# Fitting a helical minibinder to a Sulfurimonas nucleotidyltransferase

A tyrosine near the start of a helix is the landmark of this site, offering a binder both an aromatic face and a hydroxyl group. Nearby lie strands bearing aspartates and a patch of nonpolar side chains. The target is a nucleotidyltransferase family protein from Sulfurimonas, and the binder is an 85-residue miniprotein that meets it with two helices.

Target sequence: MTLNSIINFLHEHKDELKQDYYVEEIGVFGSYAKHQEKESSDIDFFVKFSQKSYRNLTRLYDYFEKAFGKKVDIITEHKNMRPSLRREIQSSIIYG

Starting binder sequence: MSPAEKRQLVRELLEAVPHVARLLREKQEKLRRRQRRLRELRRAGEGGSEEGRDVAAEIEFIKQKMDHTKLDLVDSKEEWARARA

Predicted structure:
Amino acid sequence: MTLNSIINFLHEHKDELKQDYYVEEIGVFGSYAKHQEKESSDIDFFVKFSQKSYRNLTRLYDYFEKAFGKKVDIITEHKNMRPSLRREIQSSIIYG
Amino acid sequence: MSPAEKRQLVRELLEAVPHVARLLREKQEKLRRRQRRLRELRRAGEGGSEEGRDVAAEIEFIKQKMDHTKLDLVDSKEEWARARA
């Protein structure tokens, strides 16, 4: 599992993600985006939902875990996001 | 909201959304393994090594993500309450 394959998946399923999962924006950050991933690494996604809810978040977790066969971590846009986390995301993010 | 009130609300929401509770528990387990690894490196004089710095950064990253997930629980409480009905 590589960054390029993840980005290709996001592009191939862009309409489904937008229409069925309410994903407005999505990017990959963390170890995969830095090419520092290990086999045990989670795939870190930054997501902005058009309709933010726990139901939509849970459905997206299930979707990605099934699609990638790995643990994922979904960090949503939040107006009160801690600056240190925002800097970490911005330093590495690759948008899909 | 006070820190104590936030902790109580997070606890209540985690009981109602087992999926998020599982994710946080998995993160907590990973955090403990990384913290244990860092202690081992420090005892061996390797805390300042490349691996030591990488593990320390990973620990902070895990903590940042867990804190943010708890903020999401609070921010979405109205939708979560409707889901329980």

All structures and outcomes here are computed predictions, and none has been checked in the laboratory. Each mutant carries changes to the binder and is compared with the baseline, the best design up to that point.

## The middle of helix 2

Binder Q64 lies against target S84 and L85 and hydrogen-bonds to the serine. With Q64M, predicted binding is essentially unchanged, so the starting design remains the baseline. Methionine touches the same residues without the hydrogen bond, which suggests that nonpolar contact can stand in for it.

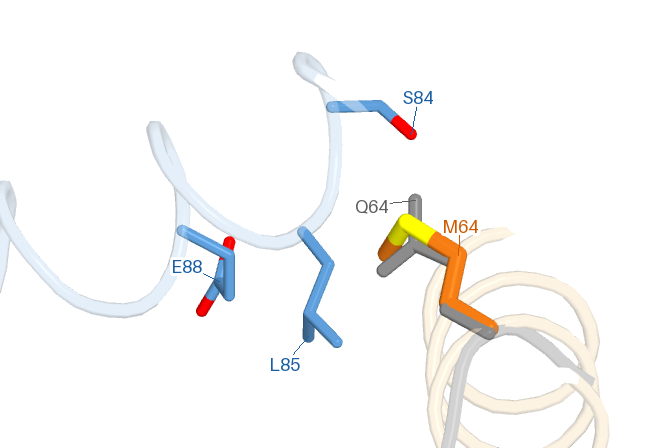
Q64M beside target S84, L85 and E88, with the old side chain in gray, the new one in orange and target residues in blue. Throughout, dashed lines are the polar contacts of just the one model drawn; the text goes by what most predictions agree on, which may be fewer bonds.

Binder H68 nestles among target I75, H78, M81 and L85 and hydrogen-bonds to the backbone of target T76. H68Q reduces predicted binding and is set aside. Glutamine keeps the hydrogen bond and still reaches I75 and L85, but leaves H78 and M81. In this setting, it probably fills the space less well than the ring does.

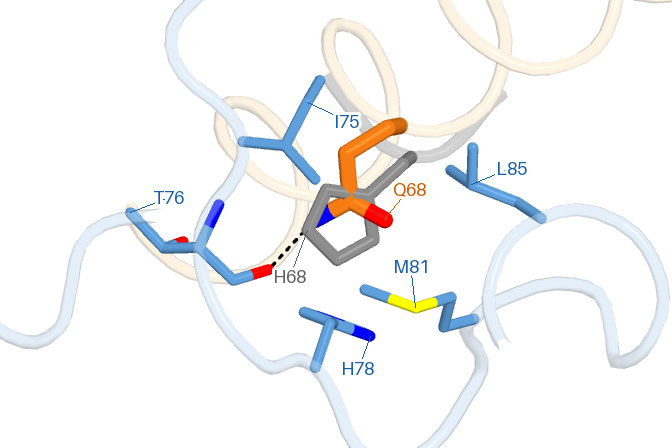
H68Q among target I75, T76, H78, M81 and L85.

H68W puts a larger ring in place of the same histidine. Predicted binding is greatly reduced. Tryptophan rests against target L85 and E88, giving up the backbone hydrogen bond and the rest of the pocket, while contacts along binder helix 1 rearrange. The indole seems too bulky to sit where histidine does.

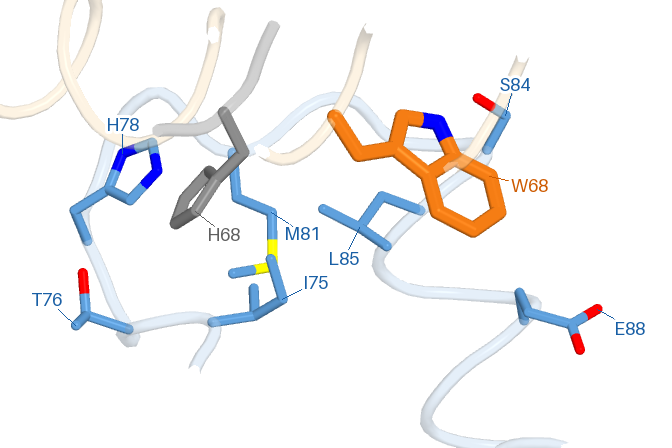
H68W with target I75, T76, H78, M81, S84, L85 and E88.

Binder K65 forms salt bridges with target D44 and D73 and also touches target I75. The charge reversal K65D leaves predicted binding sharply reduced. The mutant cannot be placed reliably on the target, so its contacts are unknown. The likely cause is that a carboxylate now faces other carboxylates, turning attraction into repulsion.

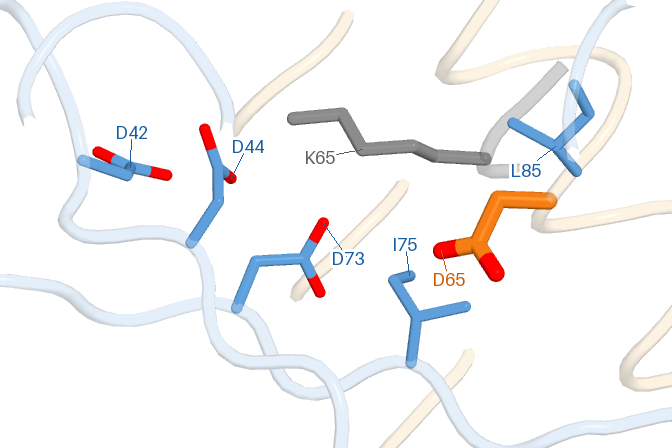
K65D near target D42, D44, D73, I75 and L85.

## Helix 1 and the tyrosines

On helix 1, binder H19 leans against target T58 and Y61. H19K leaves predicted binding about the same and is not kept. Lysine stays with T58 but trades Y61 for a salt bridge to target D62, and the gain may simply offset the loss.

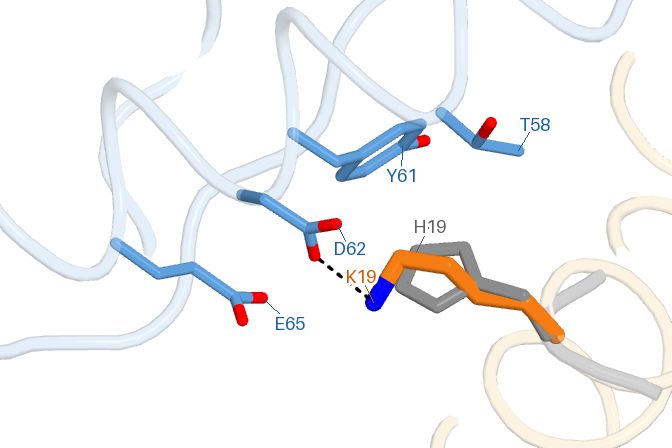
H19K with target T58, Y61, D62 and E65.

Near the end of helix 2, binder W80 touches the landmark tyrosine, target Y54. When W80K replaces it, predicted binding is reduced. Lysine makes no lasting contact with the target, and a flexible, charged chain is probably a poor substitute for a broad ring beside the tyrosine.

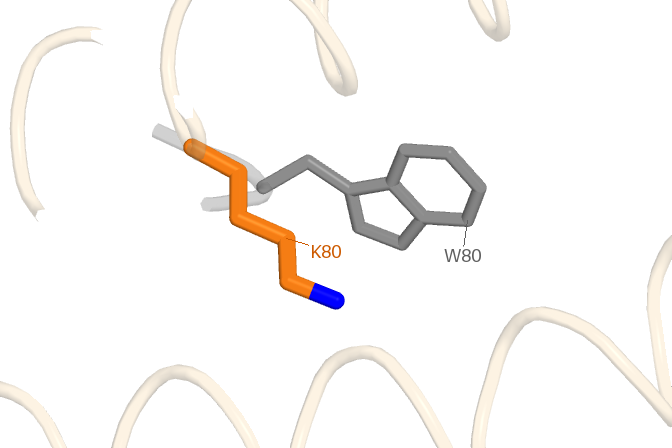
W80K, with the old binder superimposed on the new pose and no target residue near enough to draw.

The next mutant combines L23I and L73F. Binder L23 touches target Y61, while binder L73 lies against target Y54 and hydrogen-bonds to it through its own backbone. Predicted binding is effectively unchanged, and neither change is kept. Isoleucine preserves the Y61 contact, but phenylalanine only grazes Y54. Binder R22 gains a salt bridge to target E65 while approaching the like charge of target K71. These effects may cancel, though they cannot be separated here.

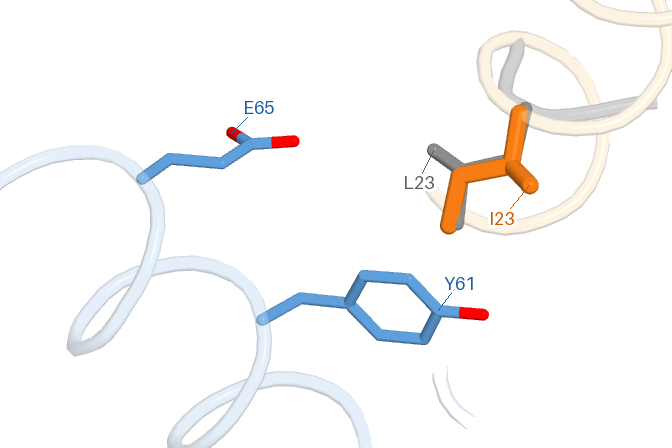
L23I beside target Y61 and E65.

Binder K27 forms salt bridges with target D42 and D73. For K27D, predicted binding is reduced, and the starting design is still the baseline. The new aspartate sits close to target D73, and binder F61 and K65 both lose touch with target D44. Repulsion probably disturbs the neighboring contacts as well as the local ones.

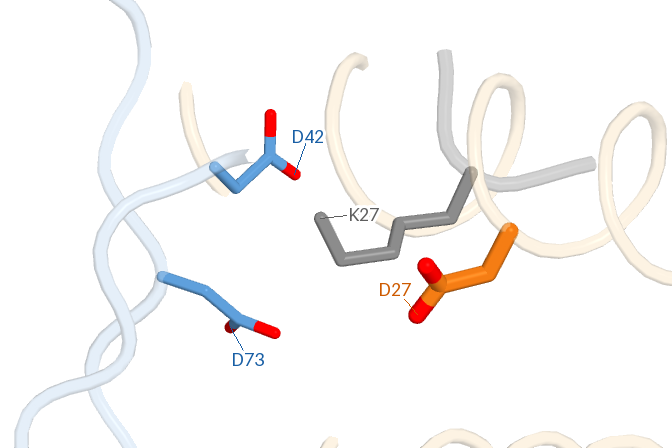
K27D facing target D42 and D73.

## The nonpolar patch and the helix flanks

Q64M and H68Q now come together, replacing the glutamine beside target S84 and L85 and the histidine among target I75, H78, M81 and L85. Predicted binding is improved, and this mutant becomes the baseline.

Each new side chain makes the contacts it made alone, but the binder shifts on the target. Binder H19 reaches target Y54, binder L71 touches target H78, and binder K27 loses its salt bridge to target D42. Neither change helps alone, so the benefit belongs to the pair, perhaps because together they allow a different seating.

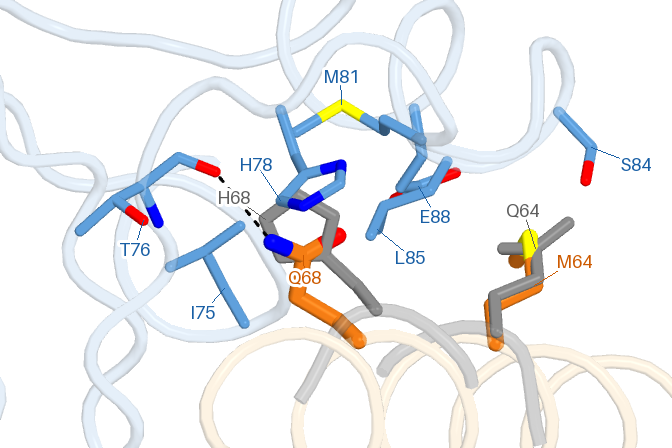
Q64M and H68Q with target I75, T76, H78, M81, S84, L85 and E88.

Binder K70, on helix 2, has no persistent contact with the target. The conservative change K70R improves predicted binding and is carried forward. Arginine makes no lasting contact either. Elsewhere, binder E12 gains a salt bridge to target R55, binder D72 hydrogen-bonds to target Y54, and binder H19 moves from Y54 to target T58. The effect appears indirect, and the contacts do not show how it arises.

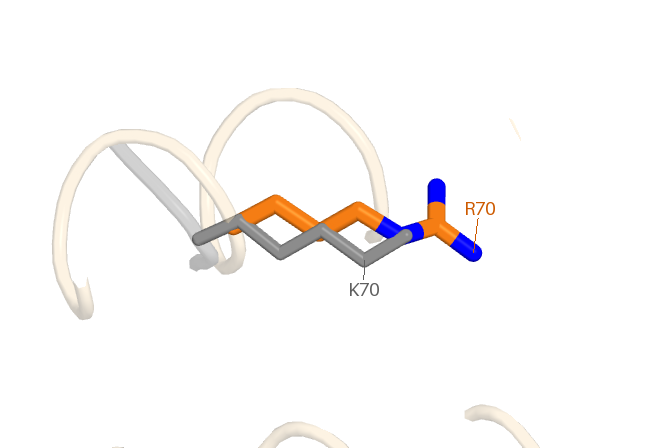
K70R, with no target residue close enough to draw.

Binder P18, within helix 1, also lacks a steady partner on the target. With P18F, predicted binding is improved, and the change joins the baseline. Phenylalanine stays off the interface, although binder L9 now touches target R55. Proline has no backbone NH to donate to a helical hydrogen bond, so removing it may make the helix more regular. This mutant does not show whether phenylalanine itself matters.

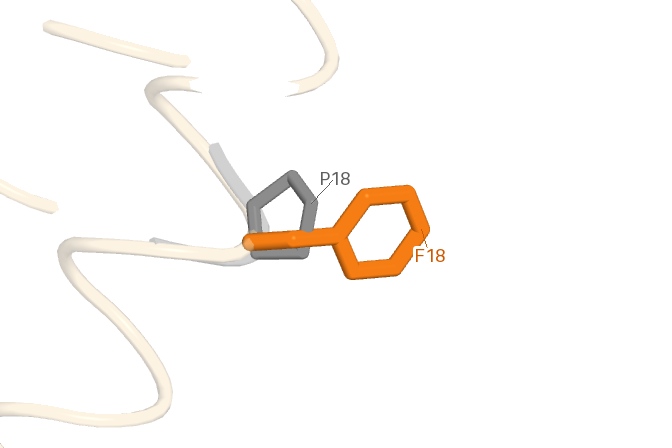
P18F, with no target residue within drawing range.

## Around target R55 and the loops

Binder E12 lies alongside target R55 and forms a salt bridge with it. After E12R, predicted binding is roughly unchanged, and the baseline stays. The arginines touch despite their like charges, while binder L9 and L13 lose contact with R55. The contacts do not explain this tolerance, but the salt bridge seems dispensable.

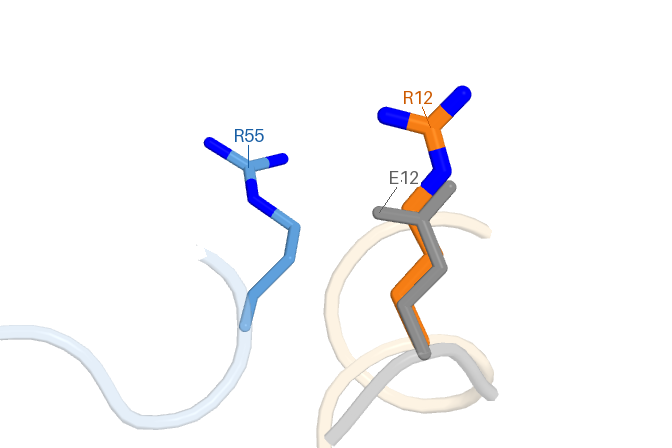
E12R next to target R55.

M64K and Q68S are made together. Binder M64 touches target R82, S84 and L85, while binder Q68 touches target I75 and L85 and hydrogen-bonds to the target T76 backbone. Predicted binding is about the same, and neither change is adopted. Lysine keeps methionine's contacts and adds a salt bridge to target E88, whereas the short serine retains only I75. The new charge pair may compensate for what serine gives up.

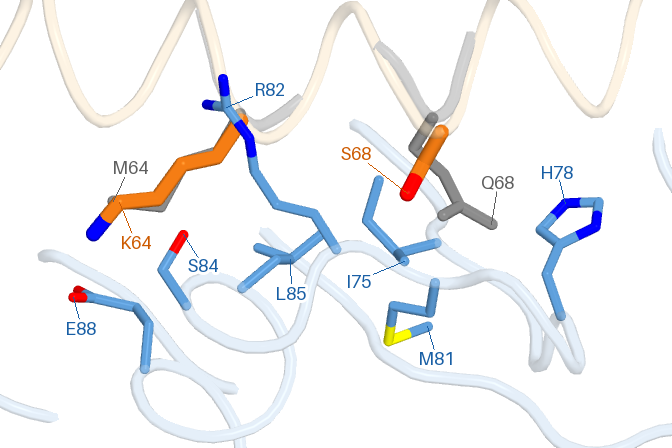
M64K and Q68S with target I75, H78, M81, R82, S84, L85 and E88.

Another mutant pairs L9M with S76I. Binder L9 touches target R55, and binder S76 sits against target Y54. Predicted binding is reduced, so both changes are dropped. Methionine has no stable contact, isoleucine still meets Y54, and binder L13 and H19 lose interactions along helix 1. Crowding at the tyrosine is one possible cause, but either change could be responsible.

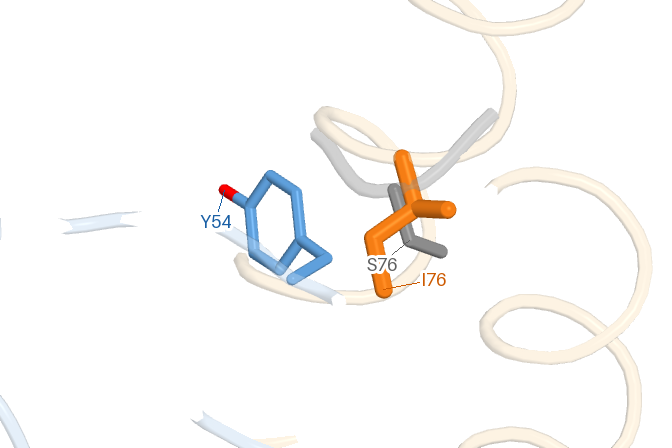
S76I against target Y54.

E12W exchanges the glutamate paired with target R55 for a large aromatic residue. Predicted binding is nearly unchanged, and glutamate stays. Tryptophan lies against the arginine, while binder L9 and L13 again lose it. Since acidic, basic and aromatic residues all fare similarly, position 12 appears undemanding.

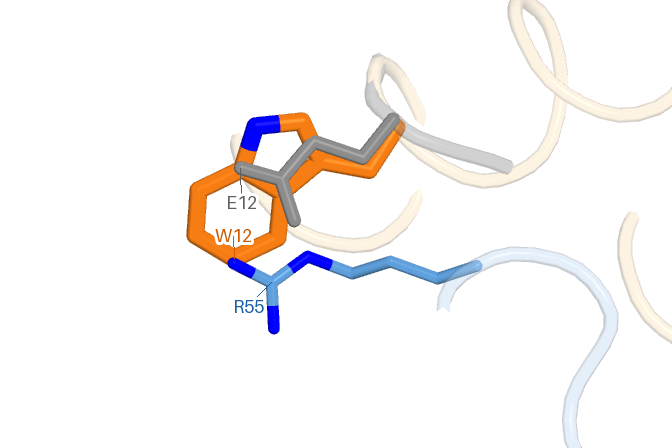
E12W beside target R55.

## Target D73 and Y54

In the current baseline, binder K27 forms a salt bridge with target D73. K27H leaves predicted binding much the same and is not retained. Histidine hydrogen-bonds to that aspartate instead. Taken with K27D, this suggests that a hydrogen-bond donor is enough here, while a negative charge is costly.

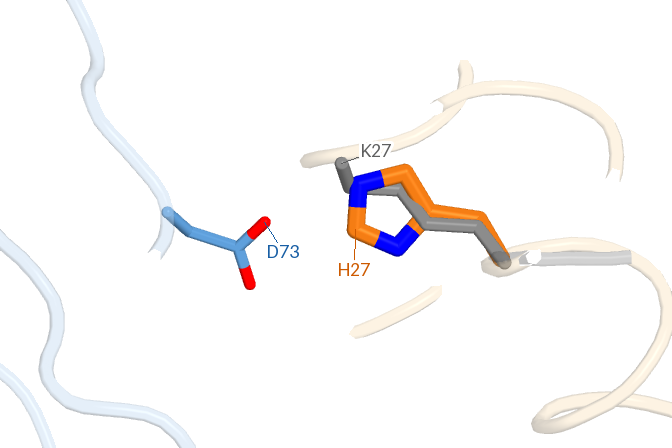
K27H facing target D73.

S76M lengthens the small binder side chain that sits against target Y54. Predicted binding is greatly reduced, and the baseline holds. Methionine still touches the tyrosine, but Y54 now hydrogen-bonds to binder D75 rather than D72. Hydrogen bonds from binder E79 to target S53 and from binder H19 to target T58 also disappear. Extra bulk probably upsets a close fit, a reading consistent with the mutant containing S76I.

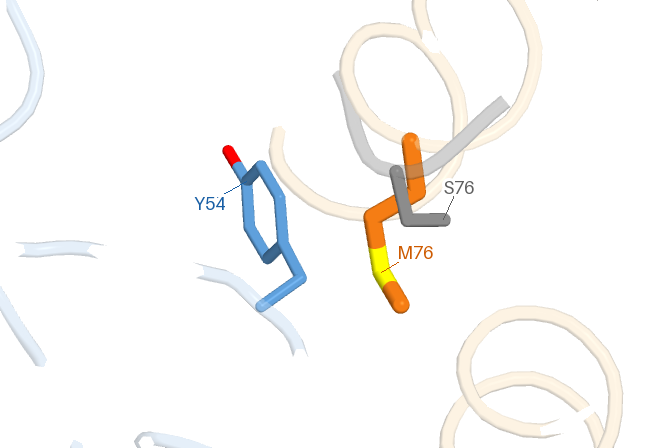
S76M against target Y54.

Binder D75 touches target Y54 and hydrogen-bonds to target H78. With D75S, predicted binding is practically unchanged, and aspartate remains. Serine makes the same contacts, so a small polar group seems sufficient without the charge.

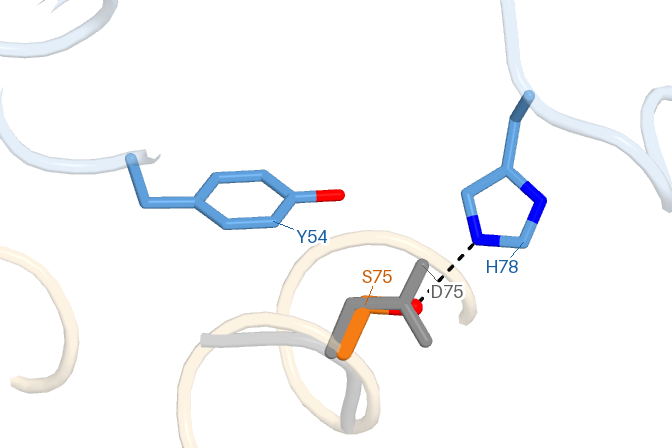
D75S with target Y54 and H78.

## What this target wants from a binder

The best design carries P18F, Q64M, H68Q and K70R. Its predicted binding is greatly improved over the start, and its interface is modelled with confidence.

Final binder sequence: MSPAEKRQLVRELLEAVFHVARLLREKQEKLRRRQRRLRELRRAGEGGSEEGRDVAAEIEFIKMKMDQTRLDLVDSKEEWARARA

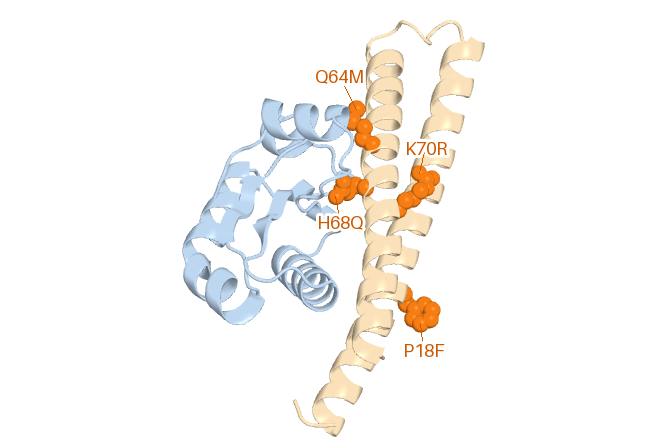
The final complex, with the target in pale blue, the binder in pale orange and side chains that differ from the start as orange spheres.

The predictions favor complementing the target's acidic patch. Binder position 65 is best left as a lysine facing target D44 and D73, and position 27 accepts lysine or histidine. Aspartate should be avoided at both. Binder F61 lies alongside, against target F29, D44 and E88, although it is never varied.

At target I75 and L85, binder positions 64 and 68 are best chosen together. Methionine with glutamine is favored, lysine with serine does about as well, and tryptophan at 68 appears too large.

Around target Y54, the predictions favor a small residue at binder position 76, with D72 and E79 supplying hydrogen bonds nearby and a polar residue at 75. Tryptophan is preferred to lysine at 80, at least in the starting design.

Along helix 1, binder H19 and L23 cover target T58 and Y61, and position 12 tolerates varied chemistry beside target R55. Away from the interface, the predictions favor arginine at binder position 70 and phenylalanine in place of the helix-interrupting proline at 18.